Client: What are we starting from?

Consultant: A nanobody against a DUF397 domain-containing protein from Jiangella.

Target: MSGQRTPDACPVKWCDETPADHFGRHRQYVGEVQFDGRQPVTSIHVGLEAPQDAARPVLVVTVAAARPSRYQAAELSWEQADELAAMLTGAGKRWRA

Starting nanobody: DVQLVESGGGLVQAGGSLRVSCAASGRTSDIRALGWFRQAPGKEREFVAAILLIFPFTYYADSVKGRFTISRDSAKNTVYLQMNSLKPEDTAVYYCAAFDSRYFDFDSFPNEYMYWGQGTQVTVSS

Here is the predicted structure of the unmutated complex.
């Protein structure tokens, strides 16, 4: 059983969820940076999320930590995402040599 | 308005395995994470495991790492806790919890979780 079936693929092309297990939202895993345990933050994740009736996702950035185990997430507009990317790229170009 | 229903608890011998389930219904779009907590007699409720829905990222208490696995059922609004290598110390009522917050501290959690299940008893005999 279960009692209810949905189609095999989510009709929203960017969504990684199967149609049956959305927990009410479309989602995509974009990626993460893992850390080696030398600091409390263990990872930074990036993903996309939208309510089922929305066509456009927002970007969600999550910082996860251990000791204590916790997380904090921020929704970014695409303008904010572009700003963050530019800052990271700029800093990298300056110091990565 | 989210309802959480746990199932799958029972009696198992030490060293055995058991899987508990948590089915979510209602306004499930409010949920950002699901987790398992447990409470043994005479003890405080403690964190066991959690999974973030936007990322397949999982968190475990140190006492269960390597023995317990939290997962989602891709076909249902359900999360599971697979408990292997069970010990008498794992005896407790296991509660499912759902979180609609973008912040959570699993080690010093207050009763500010939005939604709790009724619990399922797990008893590990020696």
């Amino acid at each position: 059983m279960s009692g209810q079936r949905t189609p095999d693929a989510c009709p929203v092309k960017w969504c990684d969820e199967t149609p049956a297990d959305h927990f009410g939202r479309h989602r995509q895993y974009v990626g993460e940076v893992q850390f080696d345990g030398r600091q409390p933050v263990t990872s930074i994740h990036v993903g996309l999320e939208a309510p089922q009736d929305a066509a456009r996702p927002v970007l969600v950035v999550t910082v996860a930590a251990a000791r204590p185990s916790r997380y904090q997430a921020a929704e970014l507009s695409w303008e904010q995402a572009d700003e963050l990317a530019a800052m990271l790229t700029g800093a990298g170009k300056r110091w990565r040599a | 308005d989210v309802q959480l229903v746990e199932s799958g608890g029972g009696l198992v011998q030490a060293g055995g395995s058991l899987r508990v389930s948590c089915a979510a219904s209602g306004r499930t779009s409010d949920i950002r994470a699901l987790g398992w907590f447990r409470q043994a007699p005479g003890k405080e409720r403690e964190f066991v495991a959690a999974i973030l829905l936007i990322f397949p990222f999982t968190y475990y208490a140190d006492s269960v790492k390597g023995r317990f696995t939290i997962s989602r059922d891709s076909a249902k609004n359900t999360v599971y806790l697979q408990m292997n290598s069970l010990k008498p110390e794992d005896t407790a009522v296991y509660y499912c919890a759902a979180f609609d917050s973008r912040y959570f501290d699993f080690d010093s959690f207050p009763n500010e979780y939005m939604y709790w299940g009724q619990g399922t008893q797990v008893t590990v005999s020696s």

Numbering is sequential along each chain, not by an antibody scheme. All structures and outcomes here are computed, not measured.

Client: How does it sit?

Consultant: CDR1 rests on the target's F23 and G24. CDR2 lays hydrophobic side chains across strands bearing target R27, H45, V60 and A64. CDR3 pairs backbone to backbone with target S69, Y71 and A73.

Client: What happens with A33D, Y103T and D105I?

Consultant: The modelled interface deteriorates. Originally, the binder's A33 grazes target Y71, Y103 lies against target Q72 and D105 against target P68. The mutant has no reliable pose, so its contacts cannot explain the loss. The start remains our working design.

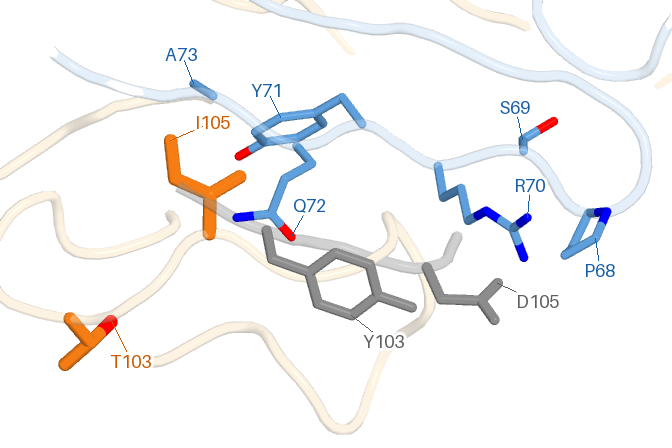
D105I and Y103T, laid onto the earlier pose near target P68 and Q72, with old side chains gray, new ones orange and target residues blue. The close-ups each come from a single predicted structure, whose polar contacts are dashed; a bond that most other predictions lack is treated as absent in the text.

Client: And L53M, Y103F and D105F?

Consultant: They are predicted to impair binding severely. Binder L53 normally touches target F23 and hydrogen-bonds through its backbone to target R27, but again the placement becomes uncertain. Both mutants alter binder positions 103 and 105, which suggests sensitivity there without isolating either.

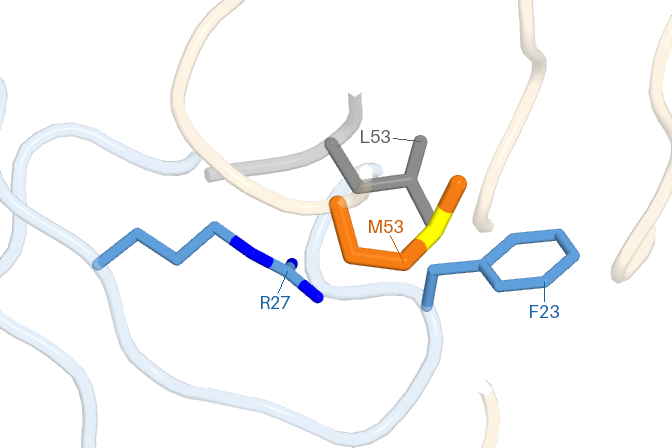
L53M beside target F23 and R27.

Client: What about Y59F, R102L and F104M?

Consultant: The modelled interface improves, making this the working design. Without its hydroxyl, binder F59 adds target S69 and R70 to its contacts with A64 and Y71. L102 and M104 preserve the backbone pairing with target A73 and Y71. The salt bridge from 102 to target E75 goes, but binder R32 forms one instead. No single mutation can take the credit.

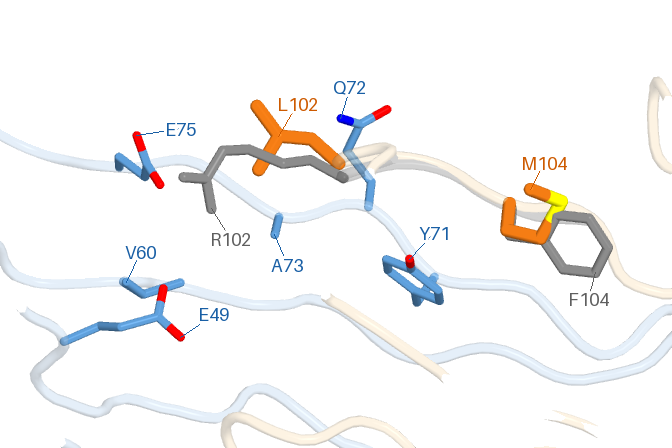
R102L and F104M near target Y71, A73 and E75.

Client: Suppose we make T28A, S29A and L52T.

Consultant: Predicted binding suffers badly, so we discard them. The smaller side chains still reach target F23, G24 and Y71 respectively, while binder I54 loses target R27. Thinner packing may contribute, but the contacts hardly explain so large a drop.

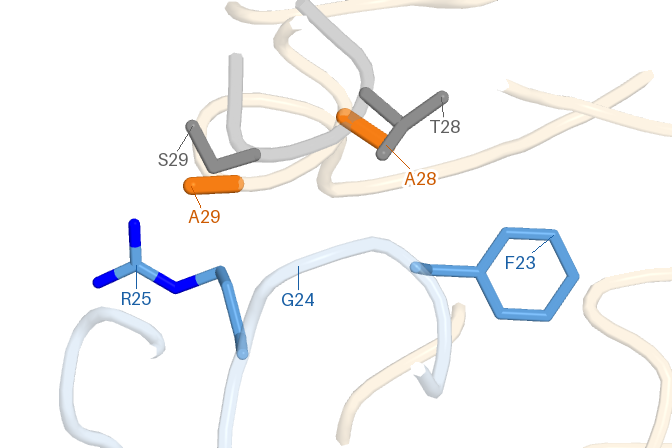
T28A and S29A by target F23, G24 and R25.

Client: How do P56R, L102Y and D107E fare?

Consultant: They are predicted to improve binding and join the working design. Binder P56 had no stable partner, whereas R56 forms a salt bridge with target E17. Y102 keeps the backbone bond to target A73 and both packs against and hydrogen-bonds to target E75. E107 stays on target P68. Engaging the two target glutamates plausibly helps.

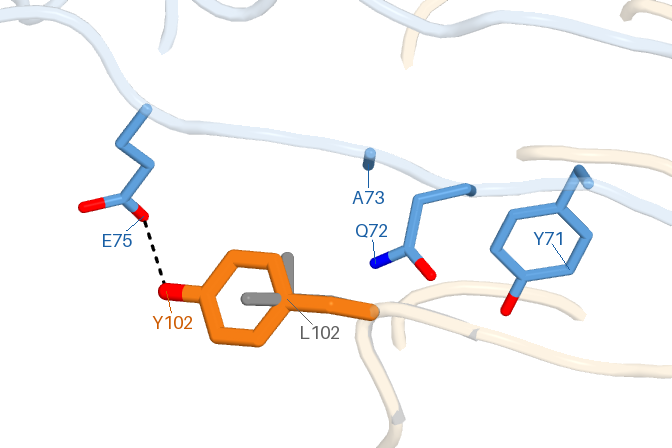
L102Y near target A73 and E75.

Client: Does L53F with F55M change anything?

Consultant: The modelled interface is about level, so the working design stands. Binder F53 covers target F23 and R27 as leucine did. M55 keeps target H45, trading Y29, V46 and G47 for T62. Position 55 apparently does not need its ring.

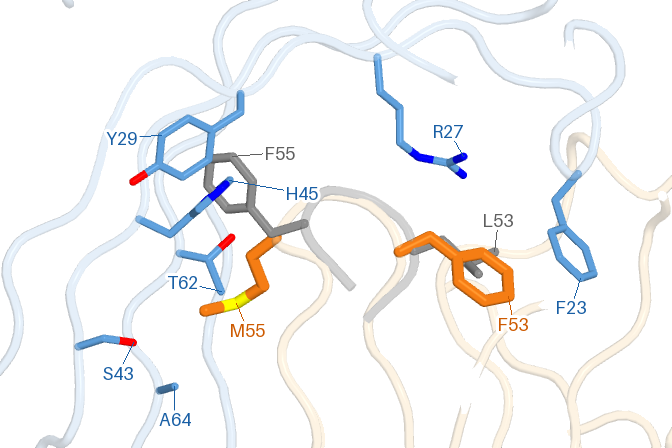
L53F and F55M among target F23, R27, H45 and T62.

Client: Then L34W, F55S and F57N?

Consultant: Predicted binding hardly moves, and they are not kept. Binder W34 stays on target F23, and S55 touches only target H45. N57 exchanges packing on target H45 and A64 for a hydrogen bond to S43. Losing both rings has no evident net cost here.

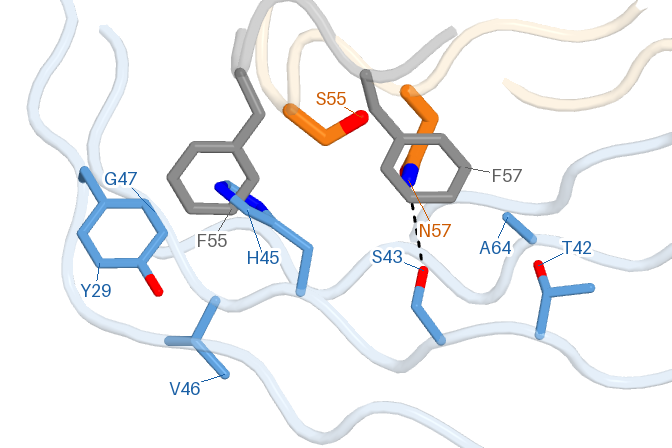
F55S and F57N near target S43, H45 and A64.

Client: And F55S with F57I?

Consultant: With this pair the modelled interface improves, and we carry both forward. Binder S55 again touches only target H45, I57 retains target A64, and framework S74 gains target H22. A compact hydrophobe may suit the small alanine surface, though the previous mutant also differed at binder position 34, so the comparison is imperfect.

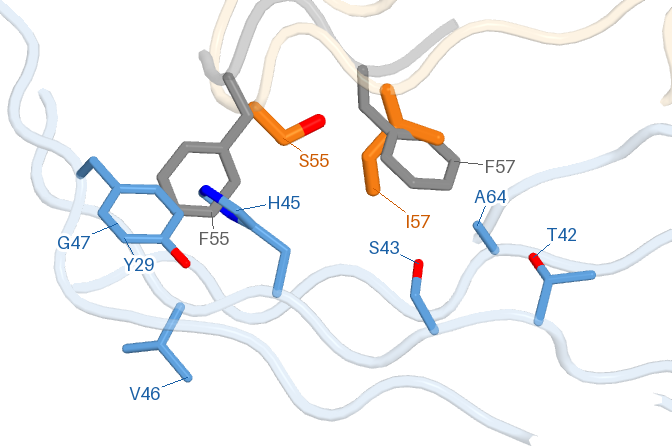
F55S and F57I near target H45 and A64.

Client: What do S29T and I57D do?

Consultant: They leave predicted binding essentially unchanged and are set aside. Like serine, binder T29 touches target G24 and bonds through its backbone to R25. D57 keeps target A64 and hydrogen-bonds to S43, but approaches the similarly charged E32. Those effects may cancel; position 57 evidently need not be hydrophobic.

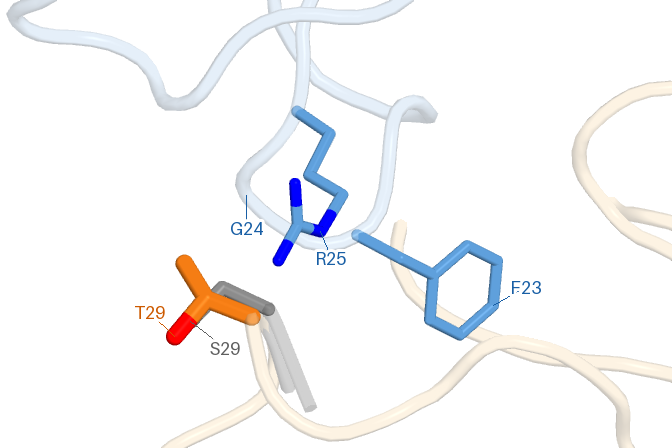
S29T beside target G24 and R25.

Client: How about S29D, F59Y and Y102R?

Consultant: The modelled interface deteriorates sharply, so we keep the working design. Binder D29 retains serine's contacts, Y59 loses target R70, and R102 replaces the hydrogen bond to target E75 with a salt bridge. Two mutations restore starting residues, consistent with the earlier changes mattering, although the aspartate could also be responsible.

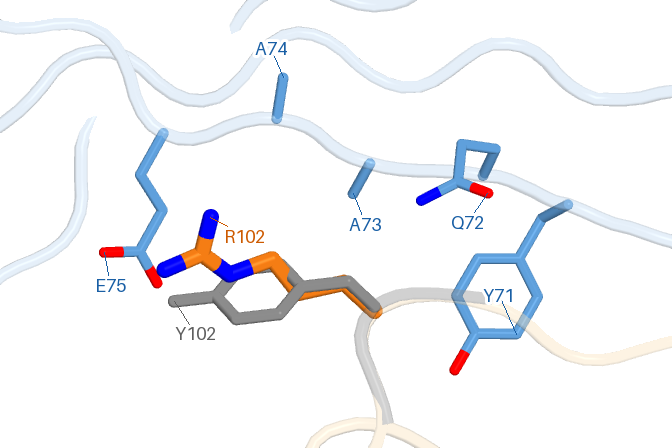
Y102R near target A73 and E75.

Client: What comes of R32K, L52F and I54E?

Consultant: Binding is predicted to be impaired, and we pass on them. Binder K32 no longer sits by the positive target R25, but finds no lasting partner. E54 occupies isoleucine's place against target R27, G47, E49 and V60, putting an acid beside an acid. F52 stays on target Y71, while binder S101 and M104 lose contacts there, perhaps through crowding.

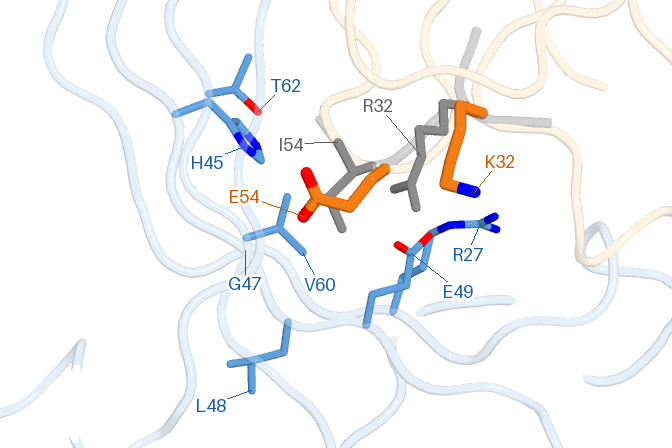
R32K and I54E, with target R27, E49 and V60.

Client: And T28W, S55H and M104W?

Consultant: The modelled interface deteriorates, so none is adopted. Binder W28 adds target G24 but loses threonine's hydrogen bond to D21. H55 extends from target H45 to V46 and T62, hydrogen-bonding to the latter, while I57 loses target A64. W104 keeps methionine's contacts with target Y71. The extra bulk may disturb the fit.

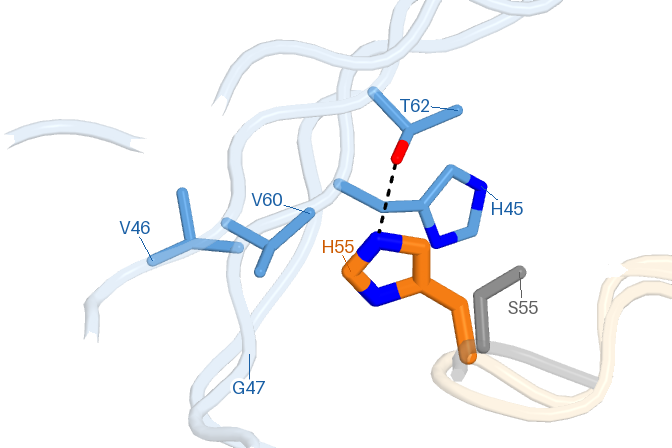
S55H near target H45, V46 and T62.

Client: Where do S29N, R56S and F59R lead?

Consultant: To a large predicted impairment of binding, leaving the working design in place. Binder N29 loses the backbone bond to target R25, and S56 gives up the salt bridge to target E17. R59 keeps target S69 but loses A64 and R70, perhaps because a charged chain poorly replaces a flat ring. Any of these could matter.

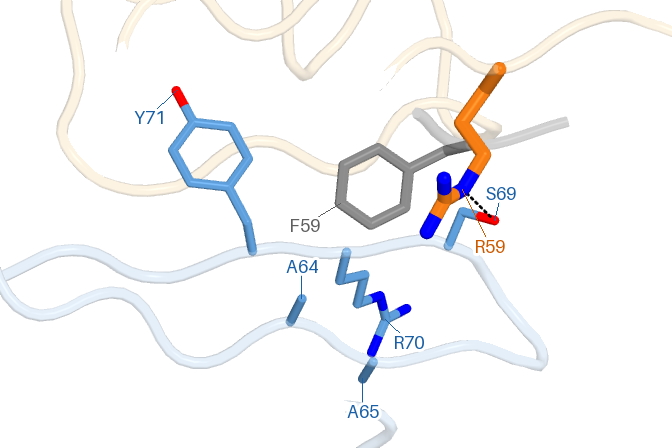
F59R by target A64, S69 and R70.

Client: What about A33P and I54S?

Consultant: The modelled interface holds steady, and we retain the working design. Binder P33 rests on target Y71 as alanine did. S54 gives up target R27, G47 and V60 but hydrogen-bonds to E49, which may compensate for the lost packing.

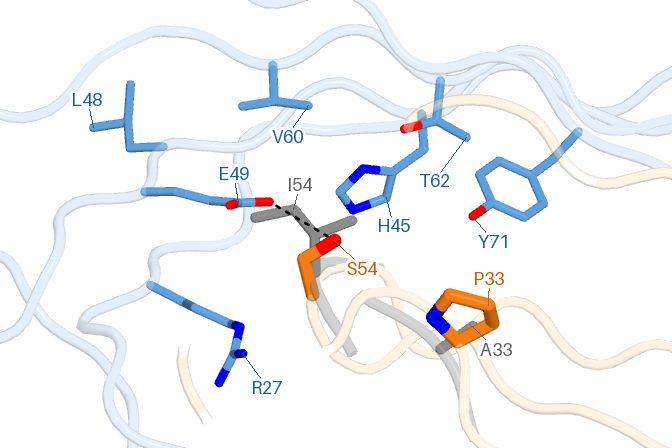
A33P and I54S, with target E49, V60 and Y71.

Client: How do R56K, Y103F and F106Y compare?

Consultant: These conservative mutations are predicted to impair binding and are dropped. Binder F103 still meets target Q72, and Y106 keeps target S69 and Y71. The clearest loss is that K56 only brushes target E17, suggesting that arginine's geometry matters beyond its charge.

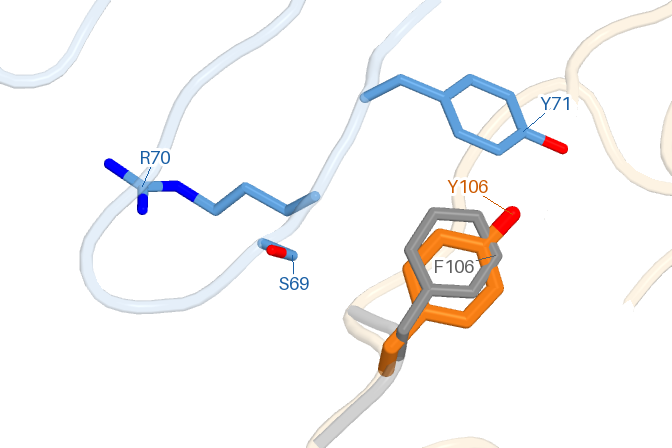
F106Y beside target S69 and Y71.

Client: And T28E, I54V and F59L?

Consultant: The modelled interface deteriorates greatly, so they are rejected. Binder E28 loses target D21 and F23, possibly repelled by the aspartate. The shorter V54 no longer reaches target V60, and L59 only skims the patch around target A64 and R70 that phenylalanine covered.

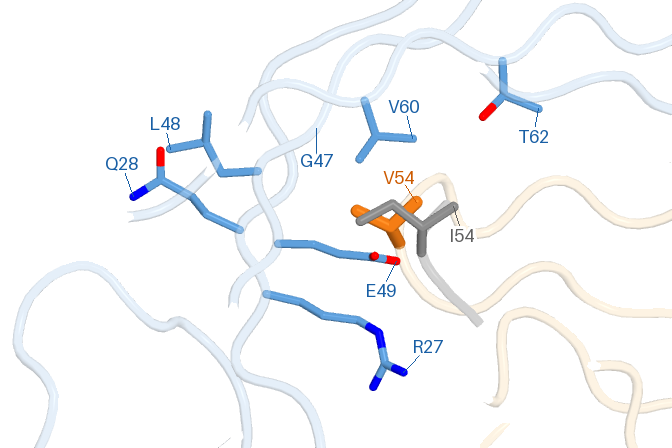
I54V near target R27, E49 and V60.

Client: Which design is best overall?

Consultant: The one carrying F55S, P56R, F57I, Y59F, R102Y, F104M and D107E. Its modelled interface is far better than the start's, though predicted with only moderate confidence.

Final nanobody: DVQLVESGGGLVQAGGSLRVSCAASGRTSDIRALGWFRQAPGKEREFVAAILLISRITFYADSVKGRFTISRDSAKNTVYLQMNSLKPEDTAVYYCAAFDSYYMDFESFPNEYMYWGQGTQVTVSS

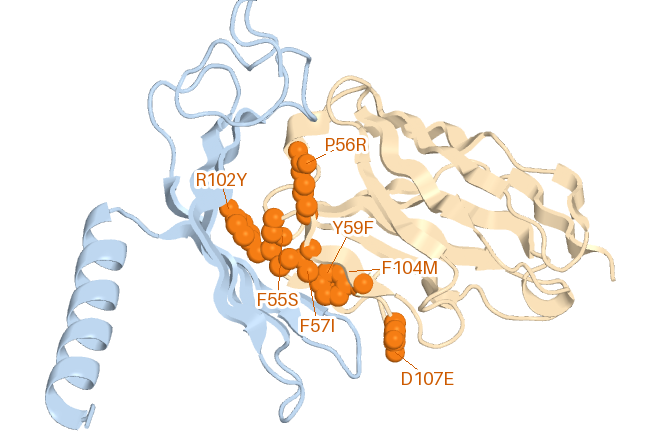
The final complex, target pale blue and binder pale orange, with side chains changed from the start as orange spheres.

Client: So what does this target want?

Consultant: The predictions favor CDR3 backbone pairing along target S69, Y71 and A73, with binder tyrosine at 102 meeting target E75. They favor binder arginine at 56 for target E17, phenylalanine at 59 over target A64, S69 and R70, and threonine at 28 by target D21 and F23. Binder 55 and 57 do well with serine and isoleucine and need no rings, while 54 accepts hydrophobic packing or a hydrogen bond to target E49.

They disfavor acids at binder 28 and 54, replacing R56 or F59, shrinking 28, 29 and 52 together, and changing 103 and 105 together. Because mutations came in groups, each single-position preference remains an inference.